Client: A phenylalanine on one of the target's helices sits in the site my minibinder covers. The target is a phosphotyrosine protein phosphatase I domain-containing protein from Chloroflexota.

Target sequence: MTEIGRKLVYVGCRANVNRSFIAEQILLNYLRENPLPVEVRSGGVQVSEQACNMTFYPWIMPQFTQALHRMGLAYIIPAISRHRSRPFTLPVIKEADLVLTMTKRQRDHLRNFATPHTKVLMLSQLADLGREEDVFDAMLAPESTVEAFVYQIAMLQYFLDLRAFRARLGFP

Starting binder: MTKEEKYIEKSSKLTKAVLSIAEKRNVSDEKMDKIFQMFLEVYDSDEDYTDEQFIAFIKKVAKFINLTKEEIDELLDAVK

In silico complex, binder last:
């Protein structure tokens, strides 16, 4: 029996160490200051059992943390080492009220498995259902520079429209 | 219509065909989750699957849930 008013949100990307981890932390921080009956978790479609967070990427960790500082997300840094990437599972997709993906491919494919209960949207679609823009993955850039992560985070911050997030879950 | 949109449509057709067959066969929840995991690898690949890669993927699924030749042919038709 599902709790009345409680909502489950899942944010997903490829490895669940970068984009969806940051998105999860932004949403969790928002919910600490704006309590709602909402649970947020994150996951990935190709997670590593060993490299489960950004501390396992020491050659790009400084760029990642510098970008978090520059974009006003320094509060996320302590959570990096405690994060453990999780694979998406079918039960989660069927149970969630809202699944947020970083790419159109992720969205469209997860929709094939979702029940009518679950809304599967790209992050870019939170405020505008007609918008279908992938969130850039700085880890796939040739050098994963600070600027690449800044651009990625700017996209995450822009698309994570918190007013739209509340509305999608049925809250004023 | 973009090349990306055509590819996503093709891979989604394969997904729906596999799910239809798996549901008719009453495949267990555990096996359904494994099928889901197999599809995630296809969906988030850096490069579009070639015809040869789709054929190999279909054989992997077919072995996992013991598909008939007719069911395999149905999946192959879905990716044409």
């Amino acid at each position: 029996m599902t709790e009345i008013g409680r909502k489950l949100v899942y944010v997903g990307c490829r490895a669940n160490v970068n984009r969806s981890f940051i998105a999860e932390q932004i949403l969790l921080n928002y919910l600490r200051e704006n309590p709602l009956p909402v649970e947020v978790r994150s996951g990935g479609v190709q997670v590593s059992e060993q490299a489960c967070n950004m501390t396992f990427y020491p050659w790009i960790m400084p760029q990642f943390t510098q970008a978090l500082h520059r974009m006003g997300l320094a509060y996320i840094i302590p959570a990096i080492s405690r994060h453990r990437s999780r694979p998406f599972t079918l039960p989660v997709i069927k149970e969630a009220d809202l699944v947020l993906t970083m790419t159109k491919r992720q969205r469209d494919h997860l929709r094939n498995f979702a029940t009518p209960h679950t809304k599967v949207l790209m992050l870019s679609q939170l405020a505008d259902l007609g918008r279908e823009e992938d969130v850039f993955d700085a880890m796939l850039a040739p050098e994963s520079t600070v600027e690449a992560f800044v651009y990625q985070i700017a996209m995450l911050q822009y698309f994570l429209d918190l007013r739209a997030f509340r509305a999608r879950l049925g809250f004023p | 219509m973009t090349k990306e949109e055509k590819y996503i449509e093709k891979s989604s057709k394969l997904t729906k065909a596999v799910l239809s067959i798996a549901e008719k066969r009453n495949v267990s929840d555990e096996k359904m989750d494994k099928i889901f995991q197999m599809f995630l690898e296809v969906y988030d690949s850096d490069e579009d699957y070639t015809d040869e890669q789709f054929i190999a993927f279909i054989k992997k699924v077919a072995k996992f849930i013991n598909l008939t030749k007719e069911e395999i042919d149905e999946l192959l038709d879905a990716v044409k």

How do the two meet?

Consultant: That phenylalanine is the target's F113, which joins L90, I93 and L110 in a hydrophobic patch facing the binder's second helix. The binder's first helix runs past the target's R105, H109 and N112, and an acidic binder loop reaches its R14 and R105. Every structure and outcome here comes from computation, not from laboratory measurement.

Client: Taking the starting binder as the parent sequence, what does E4F do in the first helix?

Consultant: This mutant is predicted to bind much more weakly. The binder's E4 forms a salt bridge with the target's R105, whereas phenylalanine only rests against K104 and R105. Nonpolar contact seems a poor substitute for an opposite charge beside these basic residues.

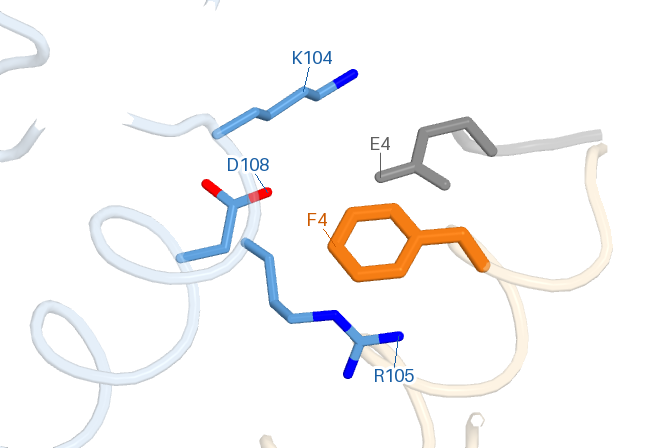
E4F beside the target's K104, R105 and D108, with the old side chain gray, the new one orange and target residues blue. Only one of the repeated predictions is pictured each time, with dashes for its possible hydrogen bonds; a bond that most other predictions lack is treated as absent in the text.

Client: And Y7K/T15S, in the same helix?

Consultant: Much weaker binding is predicted, with no reliable pose. In the parent sequence, Y7 lies against the target's R105, and T15 against its N112 and F113. Lysine could repel the arginine, and serine lacks threonine's methyl group, but either edit could be responsible.

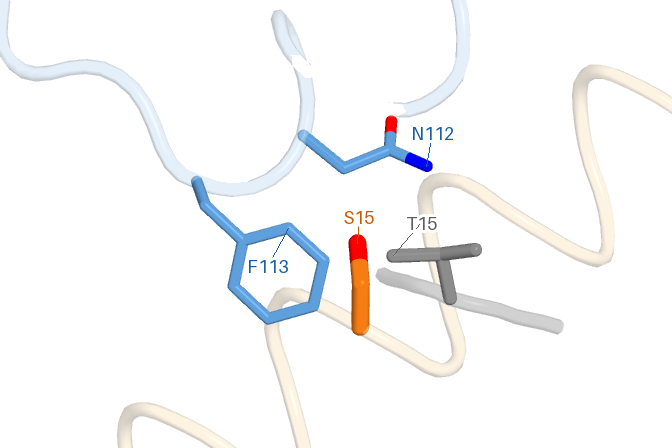
T15S with the target's N112 and F113.

Client: What about S11G?

Consultant: It too is expected to bind far more weakly. The binder's S11 hydrogen-bonds to the target's H109, and with glycine no convincing complex emerges. Losing the hydroxyl may matter, as may glycine's tendency to loosen a helix.

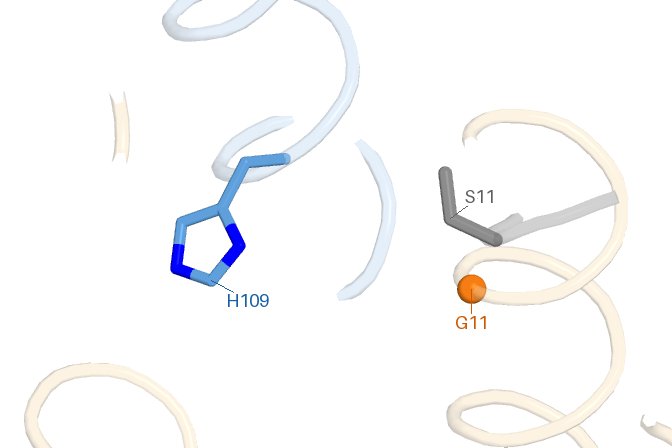
S11G with the target's H109.

Client: How does Y43F fare, in the loop after the second helix?

Consultant: It is predicted to bind more tightly and becomes the parent sequence. Tyrosine leans on the target's H109, while the phenylalanine hydrogen-bonds to it through the backbone. The binder also gains contacts from F39 to H109, S45 to the target's Q46, and D46 to R14, though it loses a few others. Removing the hydroxyl may let the loop settle differently.

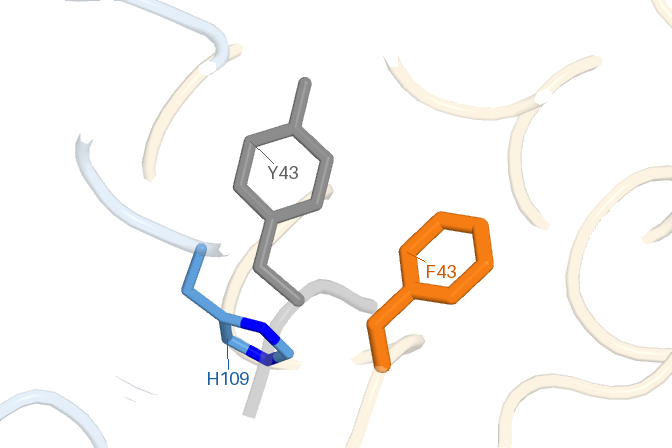
Y43F near the target's H109, with the old binder laid onto the new pose.

Client: What happens with D46Q, further along that loop?

Consultant: Predicted binding is about unchanged, so the parent sequence stays. Glutamine gives up aspartate's salt bridge with the target's R14 but lies against R14 and L140. The binder's D44 and D48 lose salt bridges too, which suggests that this loop can exchange some charge pairing for packing.

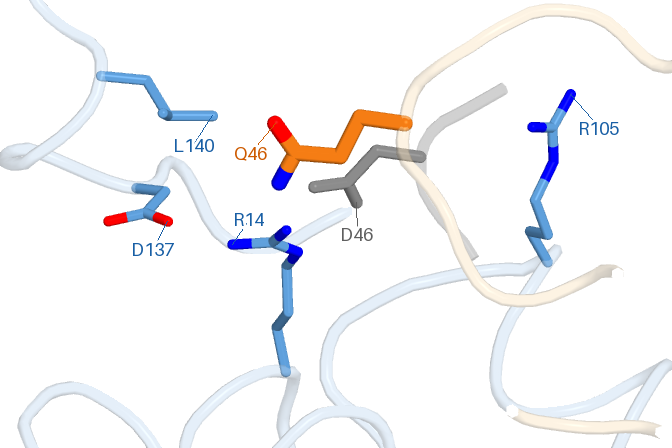
D46Q among the target's R14, R105, D137 and L140.

Client: Suppose we combine E4F/F36Y?

Consultant: The prediction is for much weaker binding. Position 4 loses a salt bridge, in this pose with the target's K104. On the second helix, F36 nestles among the target's F88, T89, L90, I93, L110 and F113, and tyrosine keeps all but L110. Its hydroxyl may suit that greasy pocket poorly, but E4F was already costly alone, so F36Y cannot be singled out.

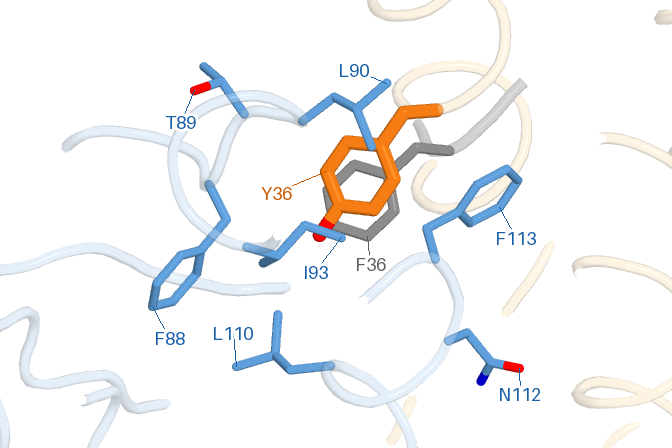
F36Y among the target's F88, T89, L90, I93, L110 and F113.

Client: And F43E?

Consultant: That mutant is modelled as binding far more weakly. Glutamate touches the target's R105 and H109 without forming a salt bridge, and the backbone hydrogen bond to H109 goes. The binder's S45, D46 and E47 lose contacts as well, so the uncharged ring may help hold the loop in shape.

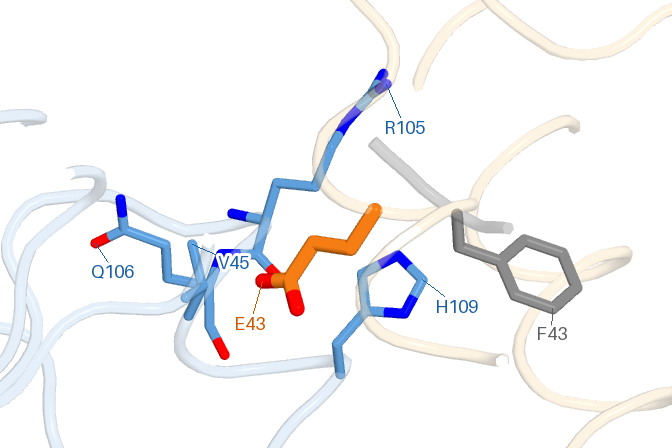
F43E with the target's V45, R105, Q106 and H109.

Client: What do you make of F36L/D46R?

Consultant: Computed binding is much weaker. Leucine no longer reaches the target's F88 or L110, and arginine replaces the salt bridge to its R14 with a positive charge close by. An underfilled pocket and repulsion are both plausible causes, and this mutant cannot separate them.

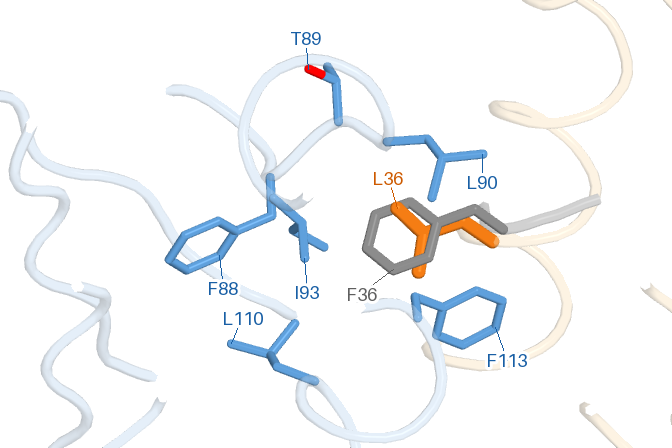
F36L with the target's F88, T89, L90, I93, L110 and F113.

Client: Does I8N/F36Y change the picture?

Consultant: It is predicted to bind far more weakly, and its placement is uncertain. In the parent sequence, I8 on the first helix rests on the target's D108, and F36 fills the pocket. Both edits add polarity, and asparagine is also less suited to a helix, so the blame stays unassigned.

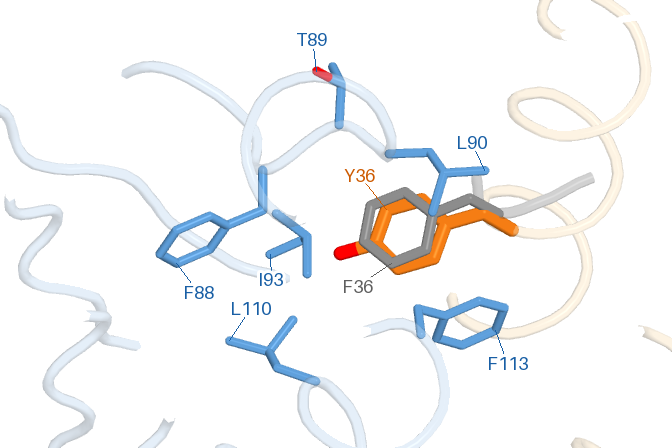
F36Y at the target's pocket of F88, T89, L90, I93, L110 and F113.

Client: How about L19Y/F39L, one edit in each of those helices?

Consultant: Expect much weaker binding, again without a dependable pose. The binder's L19 only grazes the target's N112, while F39 covers H109, N112 and F113. Leucine might cover that surface less well, or the bulkier tyrosine might disturb how the helices pack.

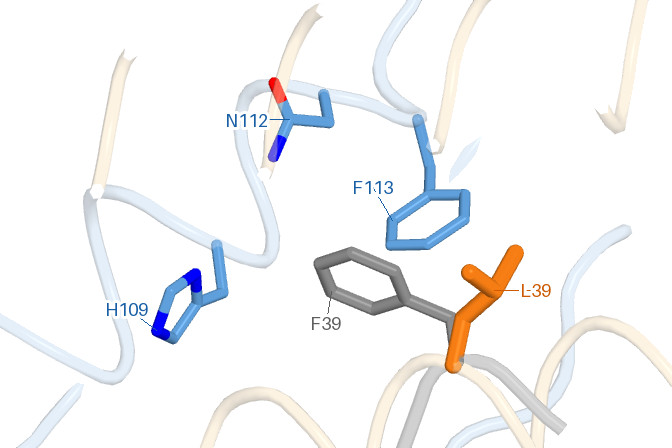
F39L with the target's H109, N112 and F113.

Client: What comes of Y49E, in the loop?

Consultant: Tighter binding is predicted, and this mutant is now the parent sequence. Tyrosine touches and hydrogen-bonds to the target's H109. Glutamate keeps a hydrogen bond there and adds a salt bridge with R105, so the gain probably comes from one carboxylate serving both neighbours.

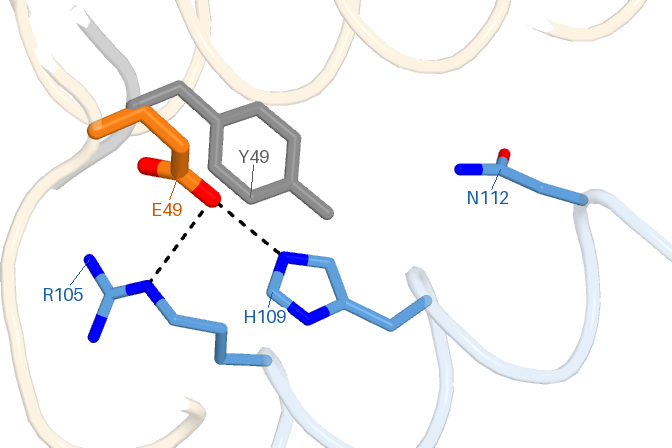
Y49E with the target's R105, H109 and N112.

Client: And D44L?

Consultant: It is expected to bind about as tightly, and is not carried forward. The salt bridge with the target's R14 gives way to leucine packing against V45, R105, Q106 and H109. The first helix gains contact with H109 while the binder loses hydrogen bonds to the target's Q46, and these shifts seem to cancel.

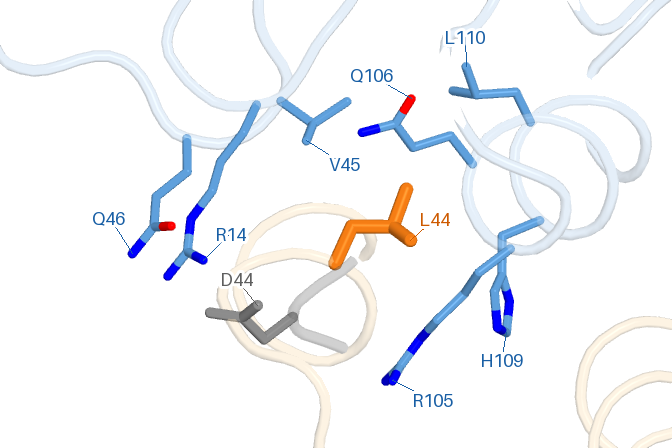
D44L among the target's R14, V45, Q46, R105, Q106 and H109.

Client: Back on the second helix, what does Q37F do?

Consultant: The mutant is predicted to bind more weakly. The binder's Q37 hydrogen-bonds to the backbone of the target's F88, which a phenylalanine side chain cannot do. The ring touches P87 instead, apparently too little to compensate.

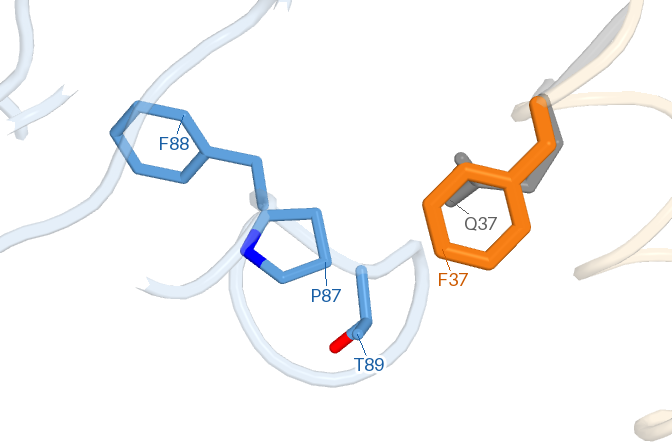
Q37F with the target's P87, F88 and T89.

Client: What if F43Y restores the original tyrosine?

Consultant: Modelled binding becomes far weaker. In this parent sequence, F43 only brushes the target's Q46 and H109. Tyrosine presses on H109, and the binder's L40 and S45 lose their hydrogen bonds to the target's Q46. That agrees with Y43F and suggests the hydroxyl matters through the positioning of its neighbours.

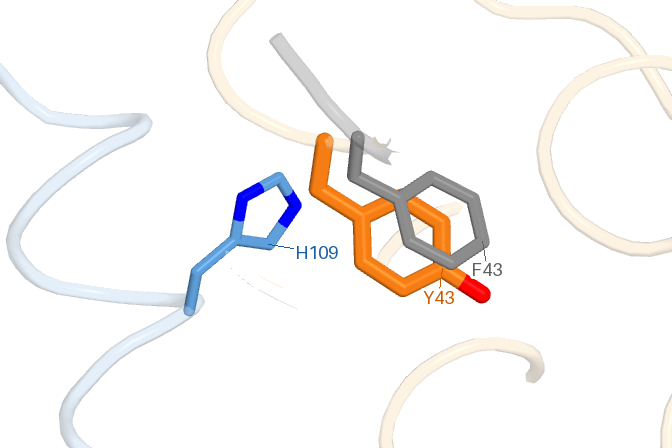
F43Y with the target's H109.

Client: And D29E, early in the second helix?

Consultant: Predicted binding hardly moves, so the parent sequence stands. Aspartate has no lasting contact with the target, while the longer glutamate reaches its K94. A salt bridge at the rim may be worth little because water competes for both charges.

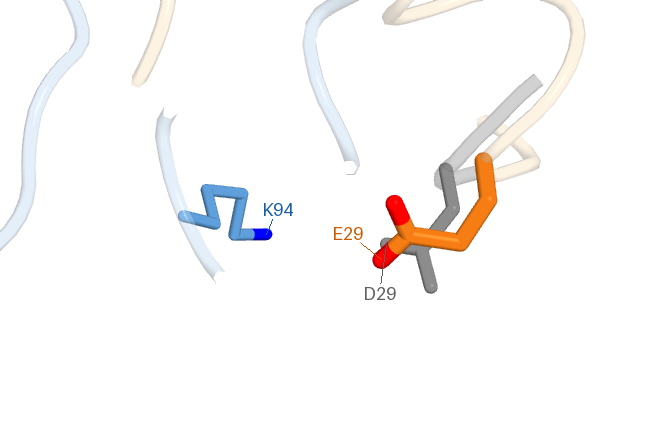
D29E with the target's K94.

Client: What about F36Q?

Consultant: It is predicted to bind much more weakly, with no trustworthy pose. This edit tests position 36 alone, replacing the ring among the target's L90, I93, L110 and F113 with a polar amide. The pocket appears to need a hydrophobic occupant.

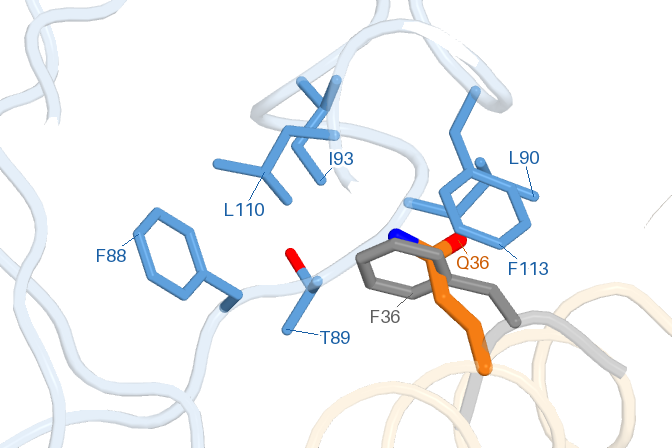
F36Q with the target's F88, T89, L90, I93, L110 and F113.

Client: How does S12Q/D48Q turn out?

Consultant: The pair is predicted to bind more tightly and is carried into the parent sequence. Position 12, in the first helix, only skims the target's N112 before and after, while position 48, in the loop, loses its salt bridge with R105. These contacts don't explain the gain, and neither edit can take the credit alone.

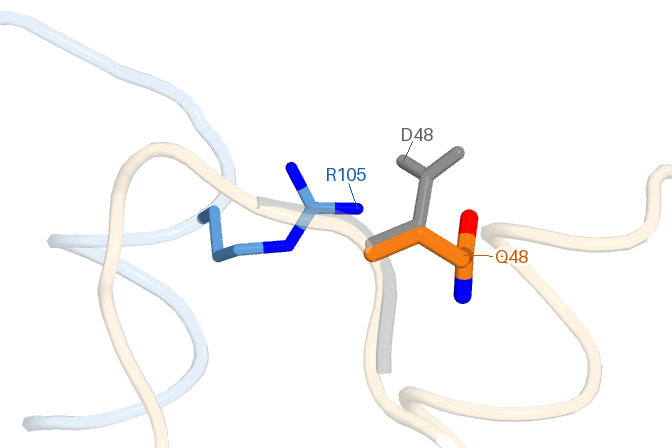
D48Q with the target's R105.

Client: And E47Y/E49Q, both in the loop?

Consultant: Weaker binding is predicted, so neither is kept. Position 47 retains its backbone hydrogen bond to the target's R105. Glutamine at 49 still hydrogen-bonds to H109 but loses the salt bridge with R105. That fits the result for Y49E, although E47Y may contribute.

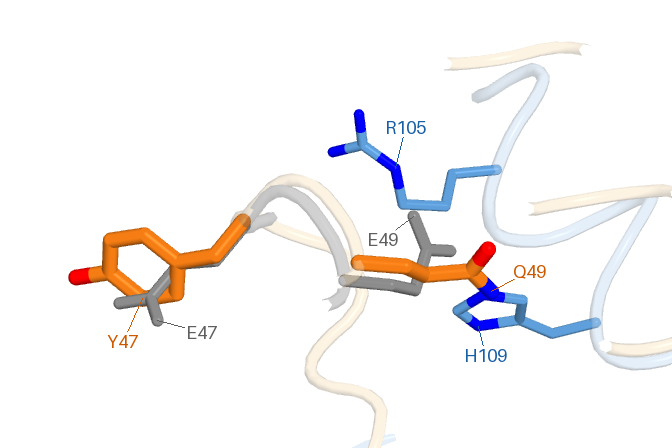
E47Y/E49Q with the target's R105 and H109.

Client: Which design comes out best overall?

Consultant: The one carrying S12Q/Y43F/D48Q/Y49E. It is predicted to bind much more tightly than the starting binder, with a confidently modelled interface.

Final binder: MTKEEKYIEKSQKLTKAVLSIAEKRNVSDEKMDKIFQMFLEVFDSDEQETDEQFIAFIKKVAKFINLTKEEIDELLDAVK

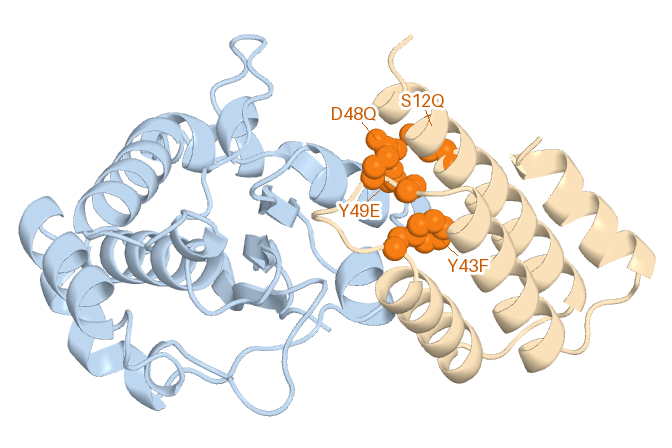
The whole final complex, with the target pale blue, the binder pale orange and side chains that differ from the start as orange spheres.

Client: So what does this target want from a binder?

Consultant: The predictions favor a hydrophobic anchor with well-placed polar partners around it. Phenylalanine at binder position 36 fills the pocket lined by the target's L90, I93, L110 and F113, with the binder's F39 and T15 also covering F113. Beside the anchor, glutamine at 37 supplies a hydrogen bond to the target's F88 backbone.

They also favor glutamates at binder positions 4 and 49, facing the target's R105, phenylalanine at 43, and serine over glycine at 11. Glutamines at 12 and 48 are supported only as a pair. Binder positions 29, 44 and 46 tolerate the single edits tried, so not every salt bridge counts equally.

What they disfavor is a polar amide at 36, phenylalanine at 4 or 37, and tyrosine or glutamate at 43. Less certainly, since these came in paired edits, they argue against leucine or tyrosine at 36 and against positive charges facing the target's R14 or R105.